# Reading a nanobody's grip on the penicillinase repressor

A single phenylalanine stands out on the face of this target: an exposed aromatic ring on a helix, greasy enough to anchor a binder and surrounded by lysines that complicate the approach. The target is the penicillinase repressor from Flavobacterium, a member of a family that switches off resistance genes by binding DNA. The binder is a nanobody. All structures here are computed, and so is every verdict on binding; nothing was measured at the bench.

Target sequence: MKPIKTKVTPDQIMALEKLMEQLVDFKPTAISNKVVKSVLEDVADKIHVRYRKIIKSADLFNAKKTIGLELKYHEAASMHTFIQMSLPNIPKEEKAYNDLFKLSNDLHQKLI

Starting nanobody: QVQLQESGGGLVQAGGSLRLSCAASGSISRFDIVGWYRQAPGKLRELVAAITDRGYLIYADSVKGRFTISRDNAKNTVYLQMNSLKAEDTAVYYCNARRWGLFSSYEYWGQGTQVTVSS

Predicted structure:
């Protein structure tokens, strides 16, 4: 499978970091969702690296800045699944909702 | 709701110094980042300096070595020490505090304080 390449904004990295924190409370019973959780525990390390870099730089304040994020197909699919599971619990008025919704759409287009 | 109030602005000759303060009505330790922006007439608002909740310091290239940001969490106050001031530093300086969250994210701005550097 080809790797999935996407570009994310600093605000999307911040929202993803906060979303990855929710993995500890994600307690799936279905095997497919256990796979999603297991995959995303490794992806969270990639997100954390991006977060640590961006939080230390003036780029955090540049809304036009994009950061490359390269995911294996199953990593991108698991991220898309978890975002879709999480969006109904996030108020639609929150900036994080829009940041994650846009990323979810981009991942979906690249997965199909 | 947190309110931010800037003070310490004014008129100063080039080469001089000023210390800006930003007093918060609530705990600043809850924010991911607090800092200072400035806006000169006819220009976009730009980052000057910021400090993260972990203590990382961020400076615009134009102020590195001249400005120092700090905070006192016990006093809920953020400081900007501005040394070797230049005419180009003339602007309204705004305090900003921001937290990213999934369920409530927030950003607060102060009203601004004028800094004028005469040559």
């Amino acid at each position: 499978m080809k790797p999935i390449k996407t570009k994310v904004t600093p605000d999307q990295i911040m929202a993803l970091e906060k979303l990855m924190e929710q993995l500890v409370d994600f307690k799936p019973t279905a095997i497919s969702n256990k796979v999603v959780k297991s995959v995303l525990e490794d992806v969270a390390d990639k997100i954390h690296v991006r977060y640590r870099k961006i939080i230390k730089s003036a780029d955090l304040f540049n809304a036009k800045k994009t950061i490359g994020l390269e995911l294996k197909y199953h990593e991108a699919a698991s991220m898309h699944t978890f975002i879709q599971m999480s969006l109904p619990n996030i108020p639609k008025e929150e900036k994080a909702y829009n940041d994650l919704f846009k990323l979810s759409n981009d991942l979906h287009q690249k997965l199909i | 709701q947190v309110q931010l109030q800037e003070s310490g602005g004014g008129l100063v000759q080039a080469g001089g110094s000023l210390r800006l303060s930003c007093a918060a009505s609530g705990s600043i330790s809850r924010f991911d980042i607090v800092g200072w922006y400035r806006q000169a007439p006819g220009k976009l608002r730009e980052l000057v300096a910021a400090i993260t909740d972990r203590g990382y310091l961020i400076y615009a290239d134009s102020v590195k070595g001249r400005f120092t940001i700090s905070r006192d969490n016990a006093k809920n106050t953020v400081y900007l020490q501005m040394n070797s001031l230049k005419a180009e530093d003339t602007a309204v300086y705004y305090c900003n505090a921001r937290r990213w969250g999934l369920f409530s994210s927030y950003e607060y701005w102060g009203q601004g304080t004028q800094v004028t550097v005469s040559s």

Numbering runs sequentially along each chain as shown.

The ring is the target's Phe61. In the starting design, the nanobody surrounds it with Ile33 from CDR1, Tyr37 and Leu47 from the framework, and Ala50 and Ile58 from CDR2. Ile58 also covers the target's Lys56, Ser57 and Ala58, with Tyr56 beside it on Lys56. CDR3 reaches across the neighboring helices: Arg98 forms a salt bridge with the target's Asp11, though it sits near Lys95, and Trp100 hydrogen-bonds to Asp11 while resting on Met14 and Leu60. Leu102 lies against Lys18, Leu19 and Gln22, and Ser105 hydrogen-bonds to Glu94. From CDR1, Asp32 pairs with Lys18.

## The CDR3 tip and the CDR1 floor

The first mutant carries Leu102Lys in CDR3. It scores below the incumbent, which stays unchanged. Leu102 lies against the target's Lys18, Leu19 and Gln22; for Lys102 the model settles on no reliable placement. A likely reason is charge: a lysine here would bring a second positive group towards Lys18.

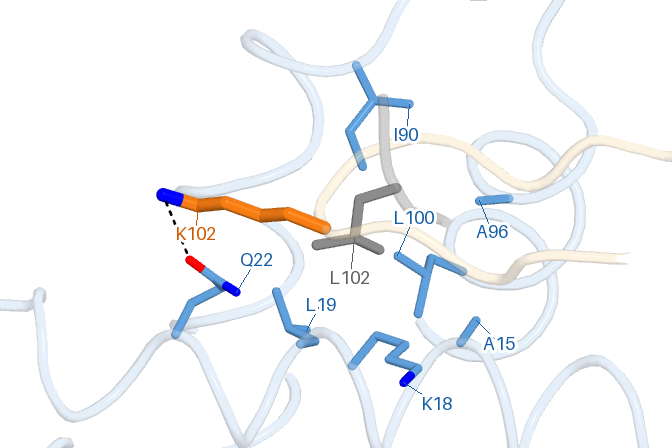
Leu102Lys, with the old side chain in gray, the new one in orange and target residues including Lys18, Leu19 and Gln22 in blue. The close-ups each come from a single predicted structure, whose polar contacts are dashed; only those that persist from model to model count as bonds in the text.

Ile33Met, in CDR1, is predicted to be harmful, and the incumbent holds. Ile33 rests on the target's Phe61, while Met33 has no dependable modelled position. Perhaps the longer side chain is hard to fit against the ring.

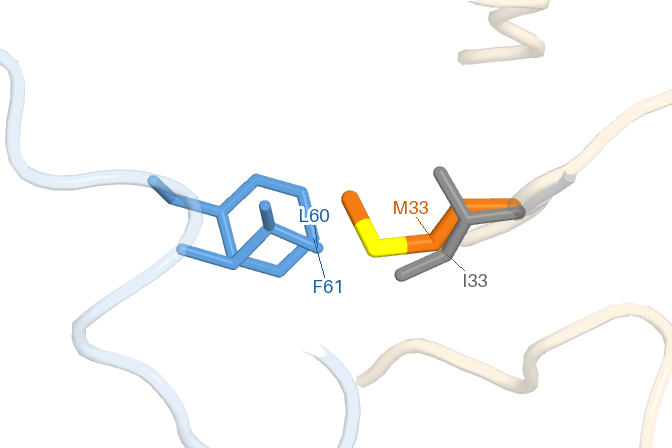
Ile33Met laid onto the earlier design's pose, beside the target's Leu60 and Phe61.

Next comes Ser105Tyr, near the end of CDR3. This mutant also scores below the incumbent and is not kept. Ser105 hydrogen-bonds to the target's Glu94 through both its backbone and its side chain, and the model cannot place Tyr105 with any certainty. Tyrosine keeps a hydroxyl but is far larger, so size is the probable problem.

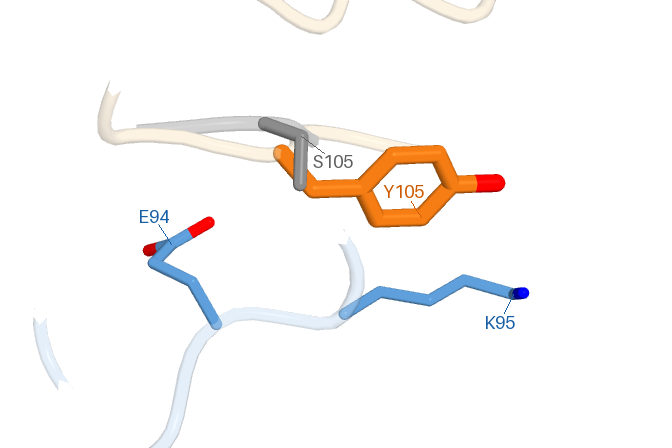
Ser105Tyr laid onto the earlier design's pose, beside the target's Glu94 and Lys95.

With Phe103Pro, also in CDR3, the mutant is predicted to be harmless: it scores level with the incumbent, which is retained. Phe103 only grazes the target's Gln22, Asn89, Ile90, Pro91 and Glu94, and Pro103 grazes the same group without Gln22. An aromatic ring held this loosely probably contributes little, so little is lost with it.

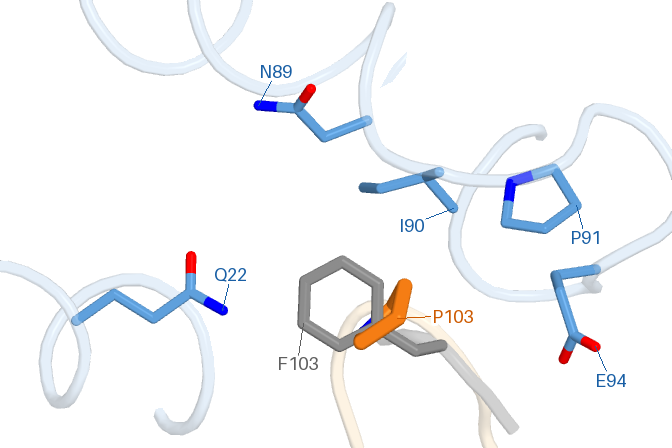
Phe103Pro, near the target's Gln22, Asn89, Ile90, Pro91 and Glu94.

## The CDR2 edge

Arg54Lys, in CDR2, is predicted to be helpful. The mutant scores above the incumbent and replaces it, so Lys54 is carried forward. Neither Arg54 nor Lys54 holds a steady contact with the target, and the positive charge is the same. The contacts therefore offer no explanation for the gain.

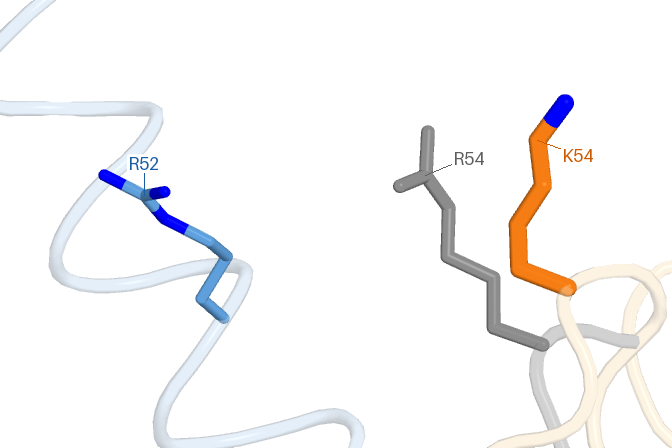
Arg54Lys, shown with the target's Arg52.

Two positions back along the loop, Thr52Phe scores far below the incumbent and is dropped. Thr52 sits against the target's Ile55, but Phe52 has no position the model trusts. The simplest inference is bulk: a large ring has to fit where a small side chain was.

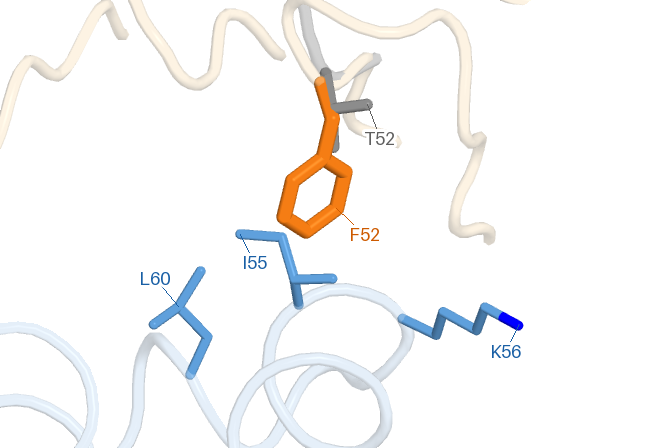
Thr52Phe laid onto the earlier design's pose, beside the target's Ile55, Lys56 and Leu60.

Ile58Val makes no real difference. The mutant matches the incumbent, and Ile58 stays. In this comparison Ile58 covers the target's Lys56 and Ser57, and Val58 covers both and Ala58 too. Valine is slightly smaller but still branched and greasy, which probably explains why the change is tolerated.

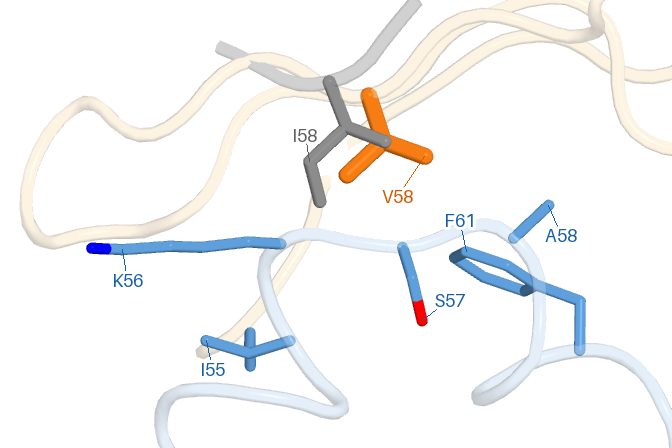
Ile58Val, against target residues including Lys56, Ser57, Ala58 and Phe61.

## The CDR3 aromatic and its glycine neighbor

Phe103Tyr scores about level with the incumbent, so Phe103 remains. The phenylalanine lies against the target's Gln22, Asn89 and Ile90; the tyrosine keeps the last two and loses Gln22. Its added hydroxyl finds no hydrogen bond with the target here, which may be why it brings no advantage.

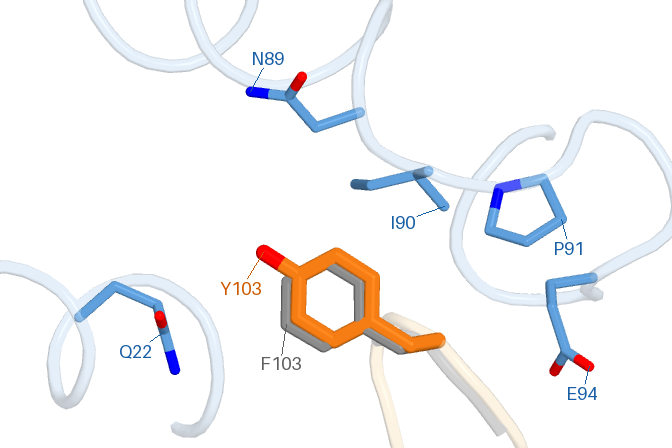
Phe103Tyr, near target residues including Gln22, Asn89 and Ile90.

Gly101Ala, two residues earlier, is predicted to be harmful and is not adopted. Gly101 lightly brushes the target's Glu94 and Ala96. Ala101 does the same and also brushes Lys18, while nearby Phe103 loses its hold on Gln22. Even one added methyl group may disturb the fit of this loop.

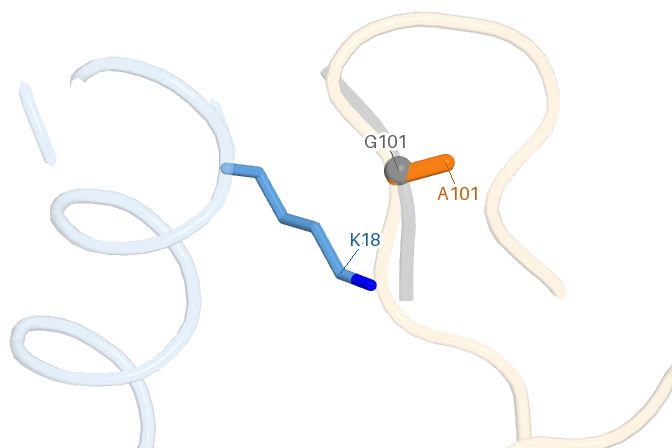
Gly101Ala, beside the target's Lys18.

## Under the phenylalanine, and back to the glycine

Ile33Ala returns to CDR1, and the result is a large predicted gain. The mutant scores far above the incumbent and takes its place, now carrying Ala33 alongside Lys54. Ala33 still touches the target's Phe61, as Ile33 did. Elsewhere the contacts look poorer: Asp32 loses its salt bridge with Lys18, Leu102 and Phe103 lose contacts with Ile90 and Asn89, and Arg98 again sits near Lys95. The contact changes alone do not account for the gain; a smaller side chain may simply relieve crowding against the ring.

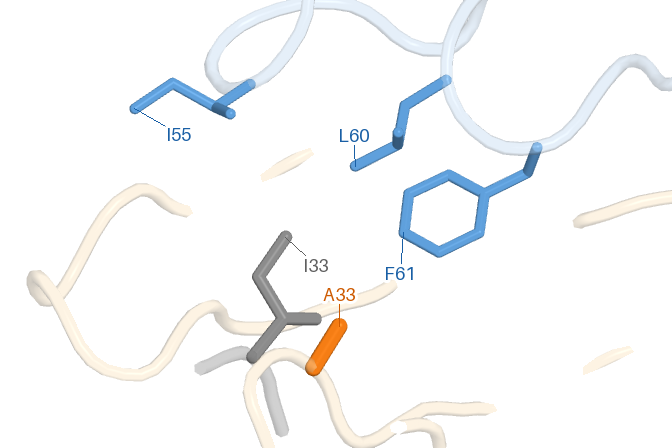
Ile33Ala, beneath the target's Ile55, Leu60 and Phe61.

Gly101Arg scores far below this new incumbent and is rejected. Arg101 comes close to the target's Lys18, where two positive charges should repel. Other changes are mixed: Phe103 gains contact with Asn89 and Pro91, and Ser104 gains a backbone hydrogen bond to Glu94, but Ser105 loses its side-chain bond to that residue. Arg98 no longer crowds Lys95. The clash of charge near Lys18 is the plainest reason for the fall.

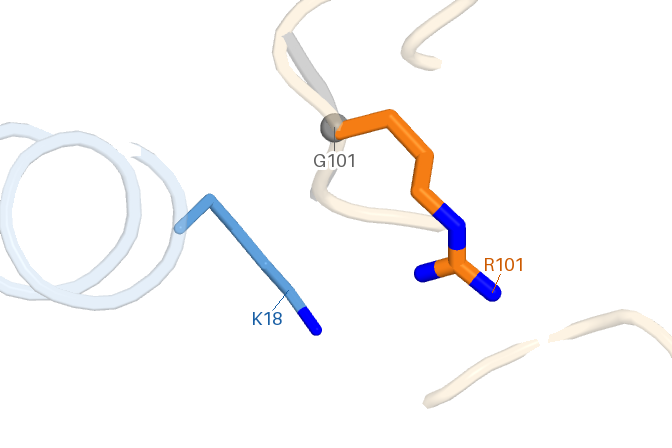
Gly101Arg, beside the target's Lys18.

Ala33Glu is predicted to be strongly harmful, and Ala33 stays. The alanine rests on the target's Phe61; the glutamate has no placement the model can support. A larger, charged side chain is a poor match for a greasy aromatic surface, which probably explains the drop.

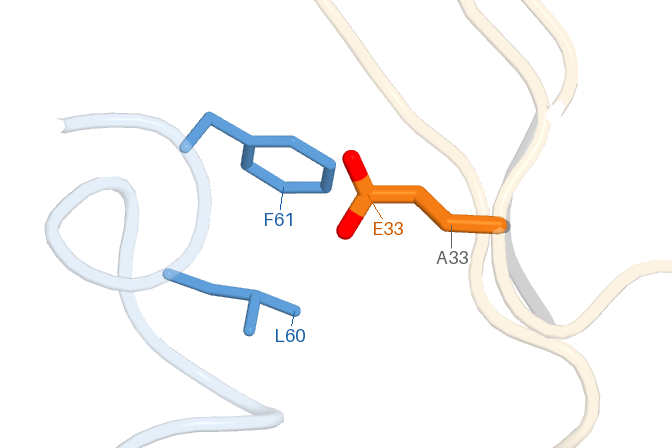
Ala33Glu laid onto the earlier design's pose, beside the target's Leu60 and Phe61.

## CDR2 and CDR3 on either side of the ring

The Ile58Thr mutant falls far below the incumbent, so the isoleucine is kept. Ile58 covers the target's Lys56, Ser57, Ala58 and Phe61, whereas Thr58 keeps only Ala58. The framework suffers too, as Tyr37 lets go of Phe61 and Leu47 of Ala58. Threonine is close to valine in size but more polar, so lost greasiness is the likely cause.

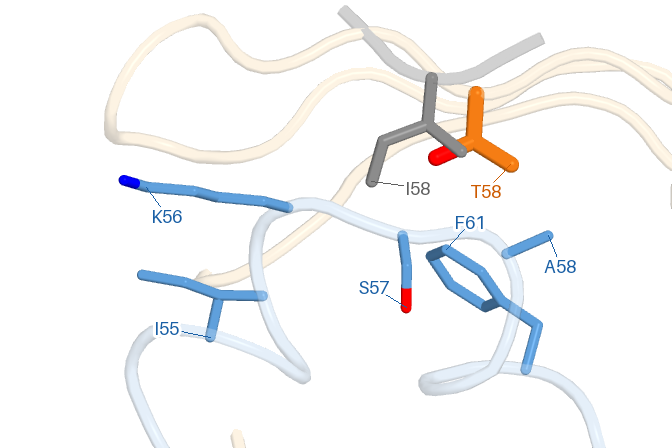
Ile58Thr, against target residues including Lys56, Ser57, Ala58 and Phe61.

Phe103Tyr now appears in the Ala33 background, and this time it is predicted to be helpful. The mutant becomes the incumbent, carrying Tyr103 with Ala33 and Lys54. Phe103 rests only on the target's Ile90; Tyr103 covers Gln22, Asn89 and Ile90 and hydrogen-bonds to Gln22. Nearby, Leu102 trades Gln22 for Ala15. The new hydrogen bond, absent when the same swap was neutral, is a reasonable explanation.

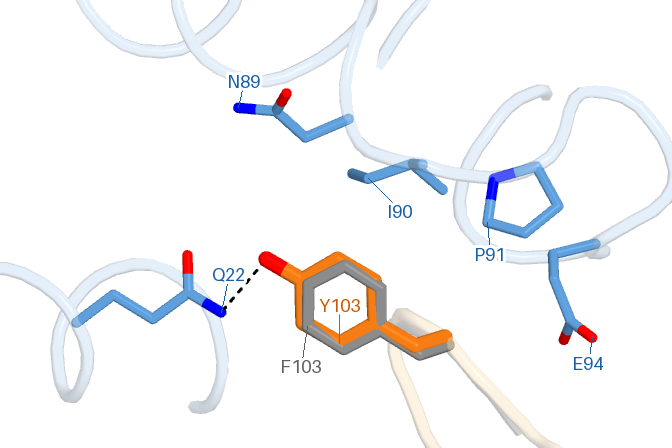
Phe103Tyr in the Ala33 background, near target residues including Gln22, Asn89 and Ile90.

Thr52Ile scores far below the incumbent and goes no further. Thr52 merely grazes the target's Ile55, while Ile52 lies against Ile55, Leu60 and Phe61. More greasy contact accompanies a much worse prediction, so the contacts do not explain the result; the extra bulk may carry a cost they don't show.

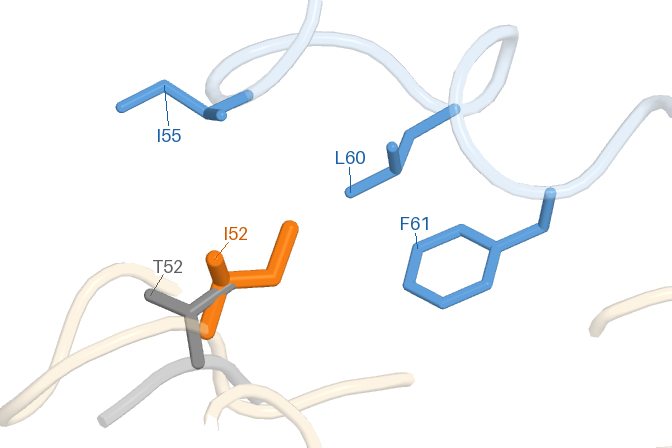
Thr52Ile, beside the target's Ile55, Leu60 and Phe61.

Ile58Met is predicted to be harmful, leaving Ile58 in place. Met58 reaches the same target residues as Ile58: Lys56, Ser57, Ala58 and Phe61. Leu47, however, loses Ala58. Methionine is greasy but unbranched and more flexible, so it may fill this spot less neatly.

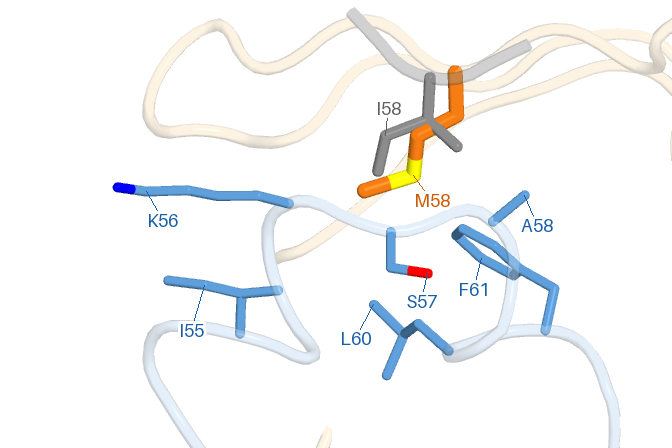
Ile58Met, against target residues including Lys56, Ser57, Ala58 and Phe61.

The overall best is therefore the nanobody with Ile33Ala, Arg54Lys and Phe103Tyr, predicted to be far better than the starting design.

Final nanobody: QVQLQESGGGLVQAGGSLRLSCAASGSISRFDAVGWYRQAPGKLRELVAAITDKGYLIYADSVKGRFTISRDNAKNTVYLQMNSLKAEDTAVYYCNARRWGLYSSYEYWGQGTQVTVSS

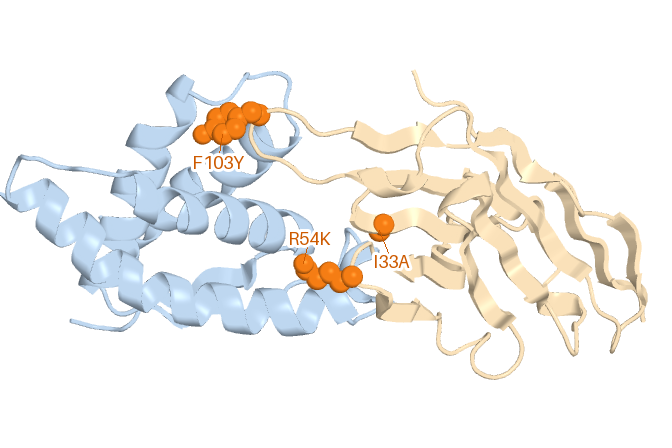
The whole final complex, with the target in pale blue, the nanobody in pale orange and the side chains that differ from the start as orange spheres.

## What this target wants from a binder

The predictions favor a close, greasy enclosure of the target's Phe61. At position 33 that means a small side chain: alanine does best, while isoleucine, methionine and glutamate all fare worse. Position 58 wants a branched, greasy residue. Isoleucine and valine score alike, methionine is worse and threonine much worse. Threonine is the best choice seen at position 52, where both larger, greasier replacements fail badly, even when contact increases.

In CDR3, glycine suits position 101, and positive charge near the target's Lys18 is best avoided there and probably at 102, where leucine is preferred. Serine at 105 suits Glu94 better than bulky tyrosine. Tyrosine at 103 is favored once Ala33 is present and it can bond to Gln22; before that, phenylalanine, tyrosine and proline were equivalent. Lysine at 54 is favored over arginine for no visible reason.

Arg98 and Trp100 hold Asp11 in both the starting and final models, with Tyr37, Leu47 and Ala50 still around Phe61. None of these was varied, so their importance is inferred from contacts alone.